# Heavy-Chain and Light-Chain Substitutions in an Antibody Fv against a Bacterial Endonuclease-Domain Protein

The target was a putative restriction endonuclease domain-containing protein from Gammaproteobacteria. No binding was measured for any design here: structures and effects alike are computed predictions.

Target sequence: MIALLLIEVADSSYRYDQKTKIPLYARHSIAEVWLFDLTHQSVEVYNAPQPSGYSQRQIARAGQQLSPRLLPKVVVNLTELFEP

Starting antibody Fv, heavy chain then light chain: VH: EVQLVESGAEVKKPGASVKVSCKASGYRFRFGGIHWVRQAPGQRLEWMGWIIIILNLVKYSQKFQDRVTITRDTSASTAYMELSSLRSEDTAIYYCARRDKNQILISPSLAGADLKYWGQGTLVTVSS VL: QSALTQPASVSGSPGQSITISCTGTSSDVGLFNAVSWFQQHPGKAPKLMLYDFSKRASGVSSRFSGSKSGNTASLTISGLQAEDEADYYCSSVARDGTLVFGGGTKLTVL

Modelled complex:
């Protein structure tokens, strides 16, 4: 069972609940997770899943670009994504 | 509330192409995926493909991959499905649909079939 | 693409319970290949009734319930009513990420 990328979107009312799922995604070997927080205009990026959770976590914001690790030719421009 | 509004009915001749639009409202378009499903008269629902808007990635049904093009215009909150080389058996209602969840998965093991929101359907008639 | 097999038709009388089956390979029914059920009345778009085998979509009557056993998902309608007369489709996601629909079941209320 192999997942390349999971993208979740949260506003402030659901962010805590979605963060509690992150260790579960790691236990299911989901290779990379992007958790969008529309309220704070940020993306938490999780990589390197382990039984205890992800060992790598980054935060990206407007002005940056993201590519999925296993889909490197895909580029997401965060500035345009967070514009209304 | 989430709404998907499709373009109007089309009448086409064999060999032509048709492009159906699906305008979304009530959510942030970039964070959803749009599926295309058709139904010929008296027949089963048939999945054609979907687009992951935020990544601009498309996955097609093997049956349609040589004739279908799915695209999007984020500034217009609109997805498109174009079917080329039309035949009489392509006469069908074409639906766009979206999942209930704010989750996009690029893996067969975590995808879901919970298509909550449907367009009204676009009848495409192919006749000689 | 994997097939999901449904009976072509089922029938029941008002007040009865009926069950519609949806059978596929193990790759089409499991933890990550959750089954959804759709109701379709003539001339209308499909309406999501159940997802993840047994969870009801918002606004769906508790008369609709779902279950799974092995490679078979089931939709059960209790207290059958005239407006339940419709086509019913199951769907799942295959291991390659494609969406698959069953052939549909016509429910007749006699």
């Amino acid at each position: 069972m192999i997942a390349l990328l999971l993208i979740e979107v949260a506003d402030s009312s659901y962010r805590y609940d979605q963060k509690t799922k992150i260790p579960l995604y790691a236990r299911h070997s989901i290779a990379e997770v992007w958790l969008f927080d529309l309220t704070h205009q940020s993306v938490e990026v999780y990589n390197a899943p382990q039984p205890s959770g992800y060992s790598q976590r980054q935060i990206a914001r407007a002005g940056q670009q993201l590519s999925p690790r296993l889909l490197p030719k895909v580029v997401v421009n965060l500035t345009e994504l967070f514009e209304p | 509330e989430v709404q998907l509004v499709e373009s109007g009915a089309e009448v086409k001749k064999p060999g032509a192409s048709v492009k159906v639009s699906c305008k979304a409202s009530g959510y942030r378009f970039r964070f959803g995926g749009i599926h295309w499903v058709r139904q010929a008269p008296g027949q089963r629902l048939e999945w054609m493909g979907w687009i992951i808007i935020i990544l601009n990635l498309v996955k097609y049904s093997q049956k349609f991959q040589d004739r279908v093009t799915i695209t999007r215009d984020t500034s217009a909150s609109t997805a498109y499905m174009e079917l080329s080389s039309l035949r009489s058996e392509d006469t069908a209602i074409y639906y766009c649909a979206r999942r209930d969840k704010n989750q996009i998965l690029i893996s067969p093991s975590l995808a879901g079939a919970d298509l909550k929101y449907w367009g009204q359907g676009t009848l495409v008639t192919v006749s000689s | 693409q994997s097939a999901l097999t449904q009976p072509a038709s089922v029938s029941g009388s008002p007040g009865q319970s009926i069950t519609i089956s949806c059978t596929g390979t193990s790759s089409d029914v499991g933890l990550f290949n959750a089954v959804s059920w759709f109701q379709q009345h003539p001339g209308k778009a499909p309406k999501l009734m159940l997802y993840d085998f047994s969870k009801r979509a918002s606004g769906v009557s508790s008369r609709f319930s779902g279950s799974k056993s092995g490679n078979t998902a089931s939709l059960t309608i209790s207290g059958l009513q005239a407006e339940d007369e419709a086509d019913y489709y199951c769907s799942s996601v295959a291991r390659d990420g494609t969406l698959v629909f069953g052939g549909g079941t016509k429910l007749t209320v006699l």

## CDR-H1, CDR-H3 and the Light-Chain Edge

Residues are numbered sequentially along each chain. The first variant carried heavy-chain F31->V, Q103->L and I106->F, with light-chain F32->V. In the starting design, heavy-chain F31 (CDR-H1) packed against target V9, F36, L38 and L81. In CDR-H3, Q103 lay against target L6 and E8 and hydrogen-bonded to E8 and Y25, while I106 paired backbone to backbone with target L4 and L5 and packed on L4, L5 and L71. Light-chain F32 covered target M1 and H28. In terms of binding, this set was predicted to be a large step backward from the working design, which remained the starting one. V31 kept only L81, L103 made only loose contacts, and F106 lost its strand pairing and met target A3 instead. Light-chain V32 lost its hold on the target. Phenylalanine's bulky ring may have suited position 106 poorly, though the four effects cannot be separated.

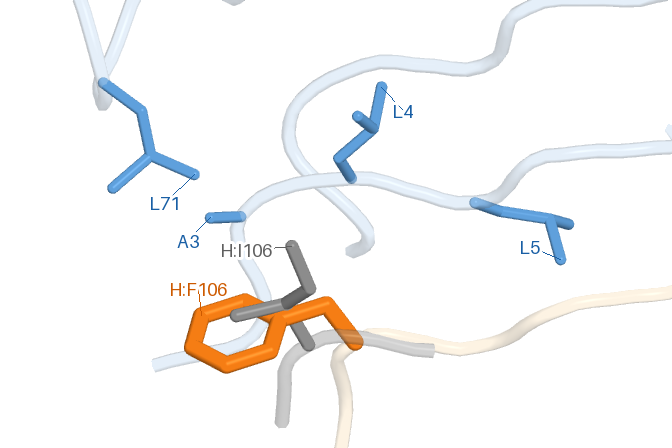
Close-up of heavy-chain I106->F with target A3, L4, L5 and L71; the old side chain is gray, the new one orange and the target's residues blue. Here and below, any dashes link polar atoms that lie close in one sampled model; the discussion ignores those that don't recur across predictions.

The next variant combined heavy-chain L55->Q, Q103->N and I106->F with light-chain F32->Q. L55, in CDR-H2, had packed on target I7 and V74; the other three residues had the contacts just described. Model output for this set: severely impaired binding to the target, so nothing was carried forward. The prediction did not settle on a dependable arrangement of the complex, so no new contacts can be read from it. A likely factor was polar glutamine at heavy-chain 55, facing nonpolar target side chains.

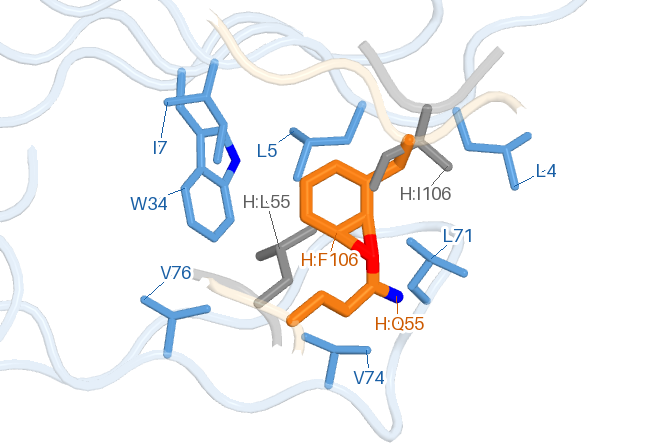
Close-up of heavy-chain I106->F and L55->Q with target L4, L5, I7, W34, L71, V74 and V76.

A smaller set followed: heavy-chain Q103->M and light-chain F32->Y. Q103 had combined packing on target L6 and E8 with hydrogen bonds to E8 and Y25, and light-chain F32 had rested on target M1 and H28. With this pair, the binder was expected to bind about as strongly as before, and the working design did not change. M103 kept L6 but gave up both hydrogen bonds, and light-chain Y32 no longer held the target steadily. Heavy-chain R30 gained a side-chain hydrogen bond to the backbone of target E83. Methionine's nonpolar contact, with the new R30 bond, may have offset the losses.

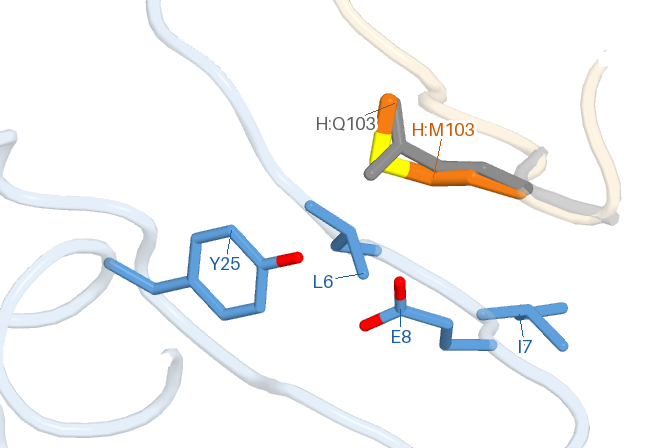
Close-up of heavy-chain Q103->M with target L6, I7, E8 and Y25.

Heavy-chain F31->L and S109->G were then tried together. F31 had filled a nonpolar patch formed by target V9, F36, L38 and L81, while S109, late in CDR-H3, had packed on target M1. In terms of binding, the pair was predicted to be a step backward from the working design, which stayed as it was. L31 retained V9, F36 and L38 but lost L81, and G109 lost M1. New packing of heavy-chain R30 on target E80 and L55 on target L5 evidently did not compensate. Leucine lacks phenylalanine's aromatic ring and probably filled the patch less well, although S109->G may have contributed.

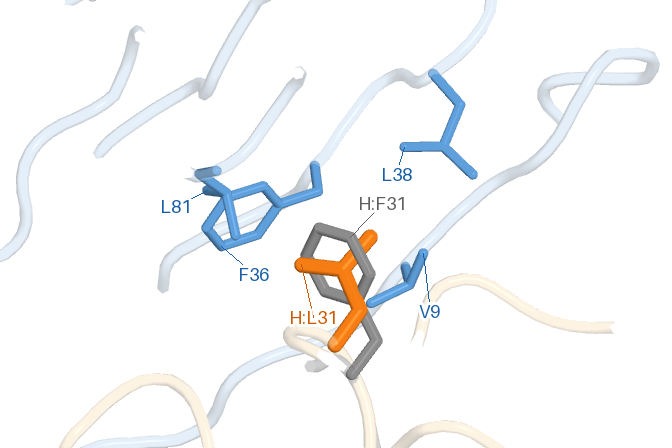
Close-up of heavy-chain F31->L with target V9, F36, L38 and L81.

## CDR-H1 and the Strand-Pairing Part of CDR-H3

Another variant joined heavy-chain R28->W and I106->M. R28 had packed on target L38, and I106 had paired with the backbone of target L4 and L5 while packing on L4, L5 and L71. Model output for this pair: essentially unaltered binding to the target, and neither substitution was kept. W28 still packed on L38. M106 preserved both backbone hydrogen bonds and its contacts with L5 and L71, but not its packing on L4. R30 formed a side-chain hydrogen bond to the backbone of target L81, while Q103 lost its bond to Y25. Methionine is nonpolar and flexible, which may explain why it could stand in for isoleucine here.

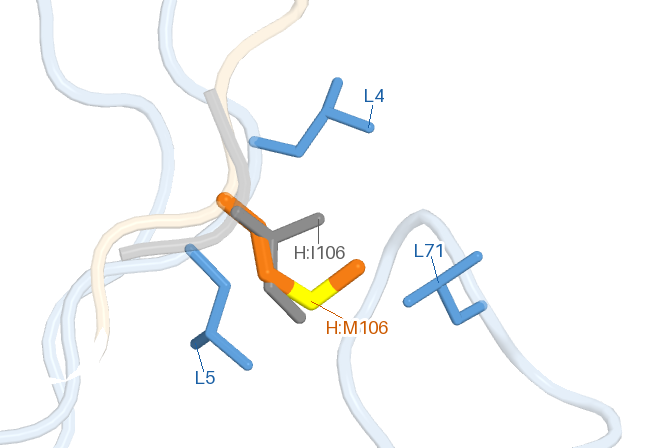
Close-up of heavy-chain I106->M with target L4, L5 and L71.

The same region was edited more heavily with F31->W, Q103->Y, I104->K and I106->M, all in the heavy chain. Besides the contacts already described for F31, Q103 and I106, I104 had supplied a backbone-to-backbone hydrogen bond with target I7. Edited this way, the binder was predicted to bind the target less strongly, and the working design was retained. The whole pose shifted. W31 kept the F31 patch and added target F82, but Y103 moved to V9, K104 lost the target, and M106 ended up against target D17. The backbone bond between heavy-chain N102 and target V9 also disappeared. Lysine's charge was probably unwelcome beside the nonpolar strand, but the combination does not isolate it.

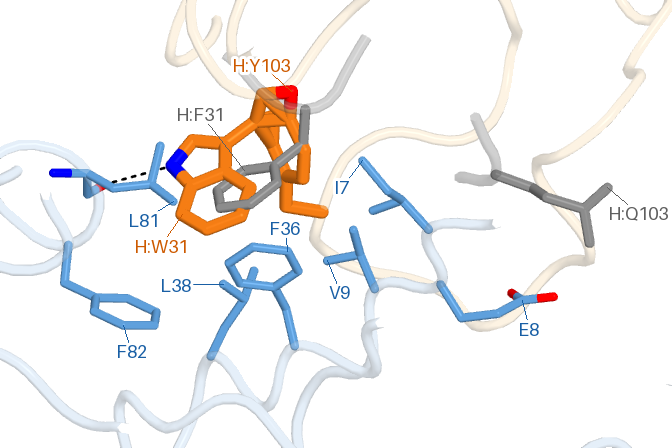
Close-up of heavy-chain F31->W and Q103->Y with target I7, E8, V9, F36, L38, L81 and F82.

## CDR-H2 and the Later Part of CDR-H3

This variant carried heavy-chain L55->T, L57->M and S107->M, plus light-chain L31->Y. L55 had packed on target I7 and V74, L57 on V74, and S107 on target A3; light-chain L31 had made no steady contact. In terms of binding, the set was predicted to be a step backward, and none of it was adopted. T55 lost I7 but kept V74. M57 reached both L71 and V74, while M107 only grazed target I2, A3 and L4. Heavy-chain P108 gained packing on target M1, and light-chain Y31 remained without a steady partner. Threonine is smaller and more polar than leucine, so a thinner nonpolar contact at 55 is a reasonable, unproven explanation.

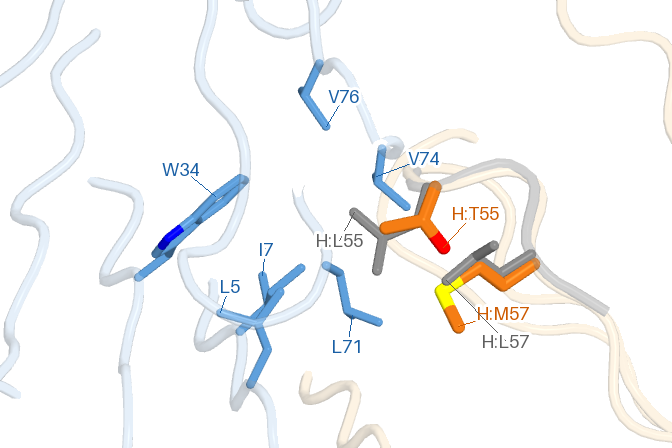
Close-up of heavy-chain L55->T and L57->M with target L5, I7, W34, L71, V74 and V76.

Four heavy-chain substitutions came next: F31->L, Q103->Y, I104->V and L110->V. The first three residues had their familiar contacts, and L110 had packed on target I30. Model output for this set: impaired binding to the target, leaving the working design in place. L31 now packed only on F36, Y103 held L6 but not E8, and V104 exchanged its backbone bond with I7 for loose contacts. V110 had no steady partner. As before, leucine's smaller nonpolar surface at 31 may have mattered, but other contacts weakened too.

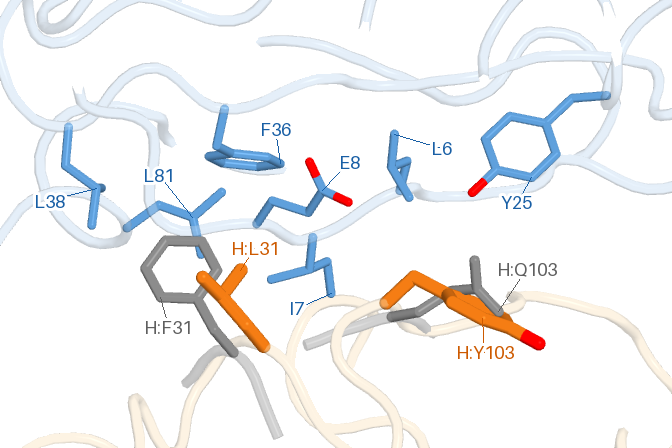
Close-up of heavy-chain F31->L and Q103->Y with target L6, I7, E8, Y25, F36, L38 and L81.

## The Centre of CDR-H3

Heavy-chain Q103->Y and I106->L were paired. Q103 had packed on target L6 and E8 and hydrogen-bonded to E8 and Y25; I106 had anchored to target L4 and L5 through its backbone and packed on L4, L5 and L71. With this pair, the binder was predicted to bind the target more strongly, so both substitutions entered the working design. Y103 still packed on L6 and E8, without the hydrogen bonds, and L106 kept every contact of the old isoleucine. R30 gained a side-chain bond to the backbone of target E83, while N102 lost its backbone bond with V9. Tyrosine's aromatic surface may have made up for glutamine's lost polar bonds, but the contacts do not fully explain the gain or divide the credit.

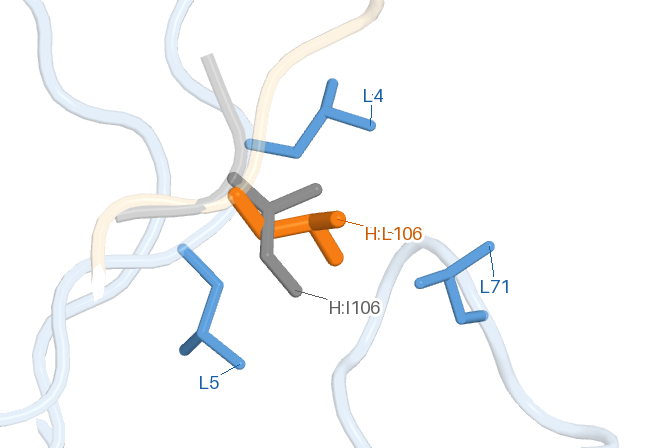
Close-up of heavy-chain I106->L with target L4, L5 and L71.

## CDR-H1, CDR-H2 and CDR-H3 Together

On the updated working design, heavy-chain R30->G, I54->P, Y103->V and L105->M were tested. R30 packed on target L81 and bonded to the backbone of E83; I54 packed on target I7, F36 and L81; Y103 lay on L6 and E8; and L105 on A3 and L6. In terms of binding, the set was predicted to be a large step backward, and the working design was unchanged. G30 and P54 were left with only loose contacts, and P54 lost F36 altogether. V103 kept its partners, and M105 added target I30. Heavy-chain R28 and F31 also gained contacts with target F82. The lost nonpolar packing at 54 may have contributed, but no single culprit was isolated.

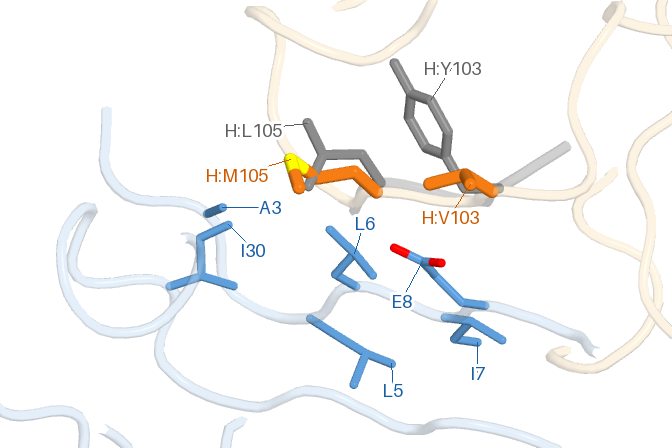
Close-up of heavy-chain L105->M and Y103->V with target A3, L5, L6, I7, E8 and I30.

Heavy-chain L110->Y was next combined with light-chain L31->N. In the working design L110 only grazed target M1, and light-chain L31 had no steady contact. Model output for this pair: binding to the target about the same, with neither substitution adopted. Neither new residue found a steady target partner, and heavy-chain I54 lost its packing on I7. Both positions contributed little beforehand, which fits the small predicted effect.

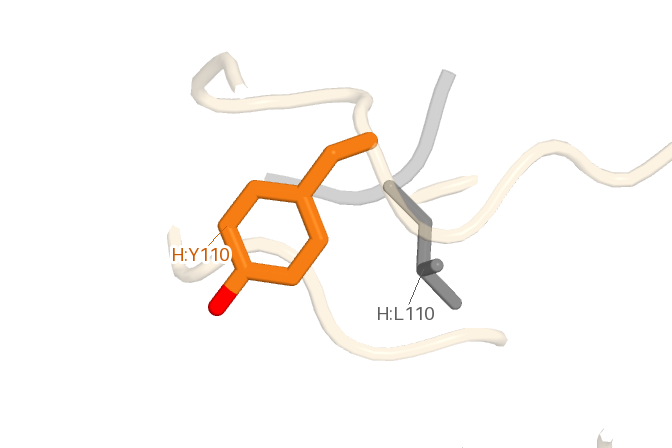
Close-up of heavy-chain L110->Y, with no target residue close enough to be drawn.

Another variant held heavy-chain L55->N, L57->M, Y103->N and L105->I. In the working design L55 packed on target L5, I7, W34 and V74, and L57 on V74, while Y103 covered L6 and E8 and L105 covered A3 and L6. Edited this way, the binder was expected to bind the target much less strongly, so the working design was kept. No reliable arrangement emerged, leaving no replacement contacts to interpret. Polar asparagine was a likely poor match for the nonpolar surroundings of 55, though all four changes remain possible contributors.

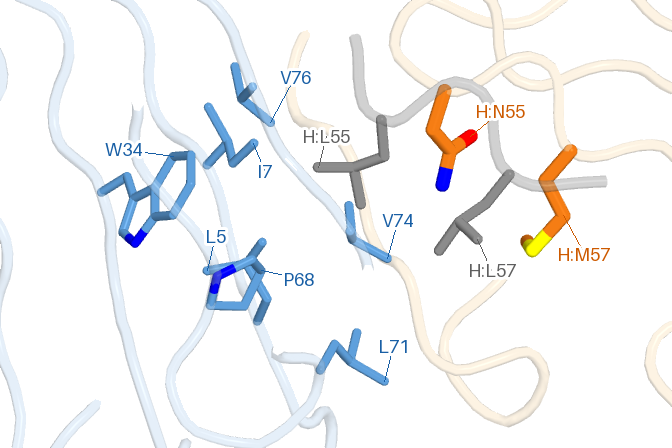
Close-up of heavy-chain L55->N and L57->M with target L5, I7, W34, P68, L71, V74 and V76.

Heavy-chain L55->D and S109->F formed the next pair. L55 occupied the same nonpolar pocket, and S109 only grazed target M1. In terms of binding, the pair was predicted to be a large step backward, and it was not carried forward. Again the model gave no trustworthy placement. Placing aspartate's negative charge among L5, I7, W34 and V74 was probably costly, although S109->F was not tested separately.

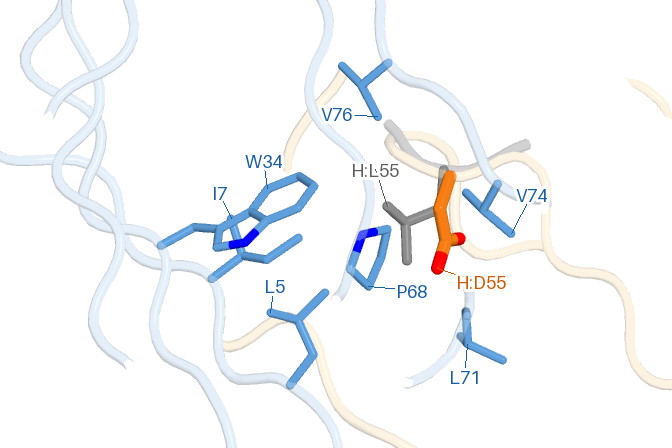
Close-up of heavy-chain L55->D, the variant laid onto the earlier design's pose, with target L5, I7, W34, P68, L71, V74 and V76.

Heavy-chain R30->Y and L55->W were combined. R30 packed on target L81 and bonded to the backbone of E83, while L55 filled its pocket of L5, I7, W34 and V74. Model output for this pair: severely impaired binding to the target, and the working design stood. The pose shifted. Y30 bonded to target E80 and packed on E80 and L81, whereas W55 moved onto L4, L6, P68 and V74. I54 lost I7 and F36, and F31 exchanged V9 for L6 and E8. Tryptophan was perhaps too large for the leucine site, despite being nonpolar.

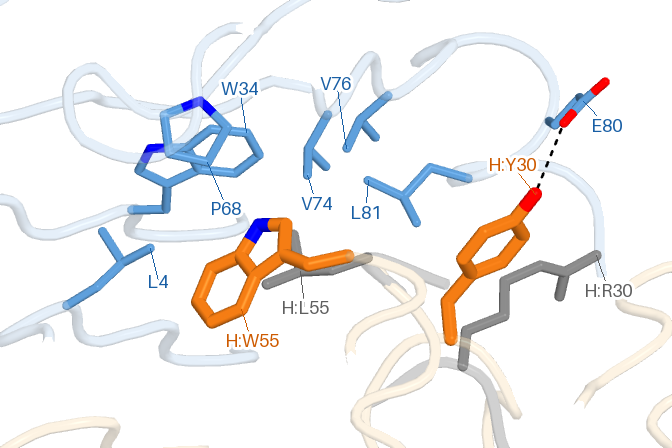
Close-up of heavy-chain L55->W and R30->Y with target L4, W34, P68, V74, V76, E80 and L81.

The heavy chain then received L57->Y, L105->Y, S107->T and A111->P. L57 packed on target V74, L105 on A3 and L6, and S107 on M1; A111 had no steady contact. With these changes, the binder was predicted to bind the target much less strongly, and none was retained. Y57 merely grazed L71, Y105 lost A3, and T107 only brushed L4. P111 still had no partner. Elsewhere, I54 lost I7, Y103 lost L6, and L106 lost its backbone bond with L4. R30 gained a bond to the backbone of E80. Bulky, more polar tyrosines may have replaced the leucines poorly, but the damage was spread widely.

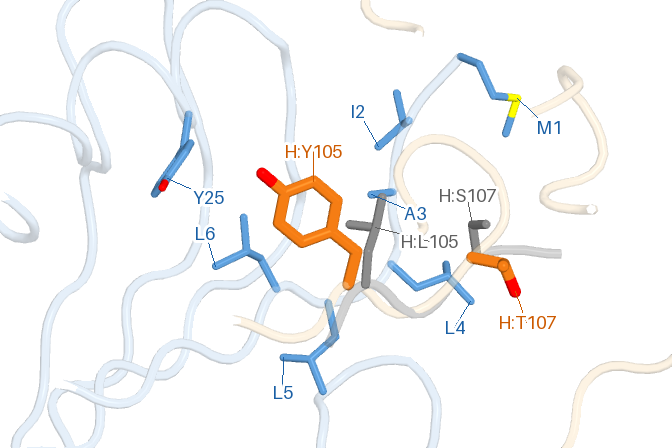
Close-up of heavy-chain S107->T and L105->Y with target M1, I2, A3, L4, L5, L6 and Y25.

Two conservative heavy-chain substitutions were paired: I54->L and I104->L. I54 packed on target I7, F36 and L81, and I104 bonded backbone to backbone with I7. In terms of binding, the pair was predicted to be a large step backward, and the working design remained. Yet L54 retained all its partners, and L104 kept its bond and added packing on I7. Only L55's packing on I7 was lost. These contacts do not explain so large a drop; a subtle mismatch in side-chain shape is possible.

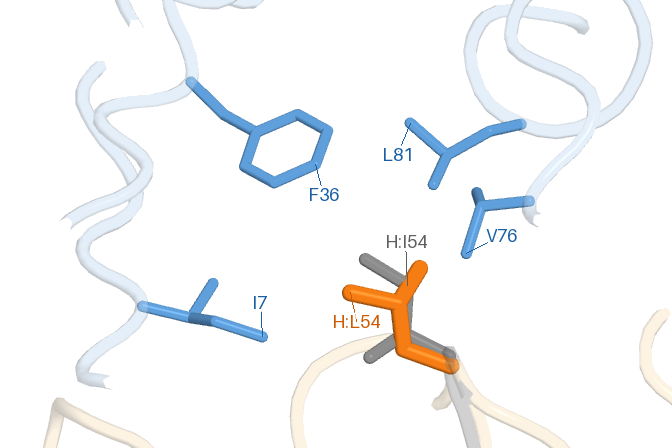
Close-up of heavy-chain I54->L with target I7, F36, V76 and L81.

## CDR-H3 and the Flanking Light-Chain Loops

Heavy-chain L106->W and S109->F were tried together. L106 anchored to the backbone of target L4 and L5 and packed on L4, L5 and L71, while S109 grazed M1. Model output for this pair: impaired binding to the target, so neither was kept. Both new residues lacked steady contacts, and Y103 lost L6. Tryptophan's bulk probably disfavored the close approach seen with leucine at 106.

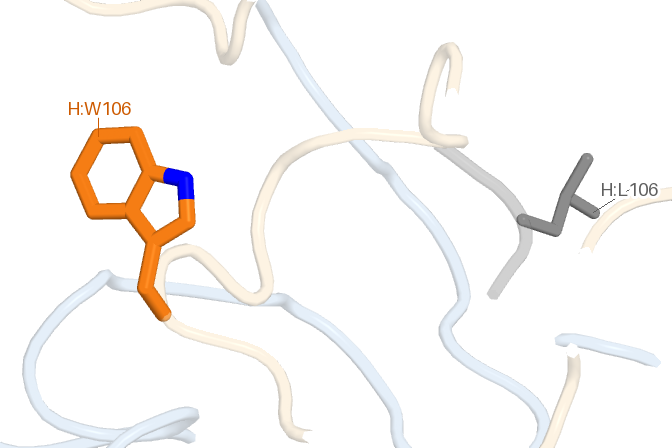
Close-up of heavy-chain L106->W, the old binder laid onto the new pose, with no target residue close enough to be drawn.

The next set was heavy-chain R30->N and S107->G with light-chain L31->N and F53->V. R30 packed on target L81 and bonded to the backbone of E83, and S107 packed on M1; neither light-chain residue had a steady target contact. With this set, the binder was expected to bind the target more strongly, and all four substitutions joined the working design. N30 only grazed L81, and G107 only brushed A3 and L4, while heavy-chain P108 gained packing on M1. The light-chain residues still made no steady contacts. The contacts do not account for the gain, and its source among the four remains unknown.

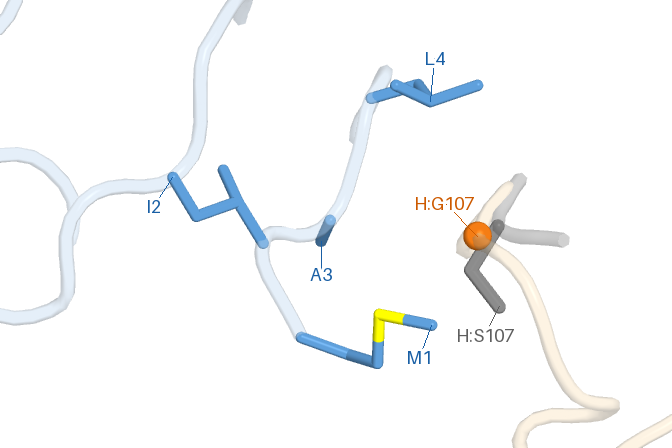
Close-up of heavy-chain S107->G with target M1, I2, A3 and L4.

## The Complete Interface

That design was the overall best. It carried heavy-chain R30->N, Q103->Y, I106->L and S107->G, and light-chain L31->N and F53->V. Its predicted binding was far stronger than the starting design's, with a confidently modelled interface.

Final design, heavy chain then light chain: VH: EVQLVESGAEVKKPGASVKVSCKASGYRFNFGGIHWVRQAPGQRLEWMGWIIIILNLVKYSQKFQDRVTITRDTSASTAYMELSSLRSEDTAIYYCARRDKNYILLGPSLAGADLKYWGQGTLVTVSS VL: QSALTQPASVSGSPGQSITISCTGTSSDVGNFNAVSWFQQHPGKAPKLMLYDVSKRASGVSSRFSGSKSGNTASLTISGLQAEDEADYYCSSVARDGTLVFGGGTKLTVL

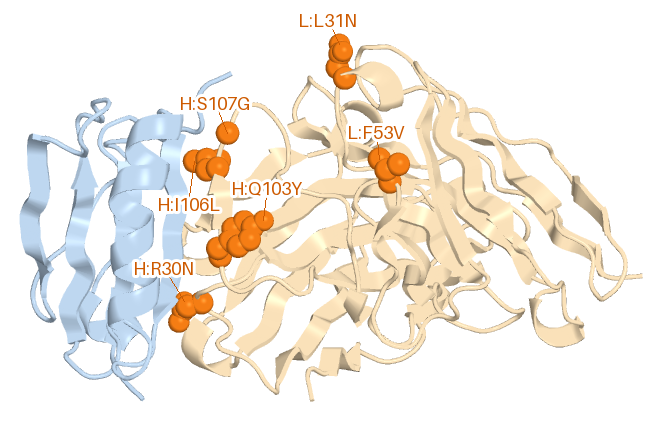
The whole final complex, with the target pale blue, the binder pale orange and the side chains that differ from the start shown as orange spheres.

## What This Target Wants from a Binder

The predictions favor a mostly nonpolar heavy-chain surface against the target's exposed strands. F31 should stay: valine, leucine and tryptophan all appeared in weaker sets, though never alone. Leucine at 55 had the most consistent support. Polar, charged and oversized replacements there all accompanied losses, so these are best avoided. L57, L105 and I54 also merit keeping as nonpolar residues, but their substitutions were always tested in company.

In CDR-H3, 104 and 106 should preserve backbone pairing with target I7, L4 and L5. Position 106 favored leucine, tolerated methionine in one pair, and fared poorly in every set with phenylalanine or tryptophan. Tyrosine at 103 belonged to the best design but also to weaker sets, so its value depends on its neighbors. R28 offers a predicted salt bridge to target D11 in the final design, yet tryptophan there was tolerated earlier.

Asparagine at 30 and glycine at 107 are reasonable choices, with their individual benefits unproven. The light chain made little steady contact in the final design, so the heavy chain is the first place to protect good packing.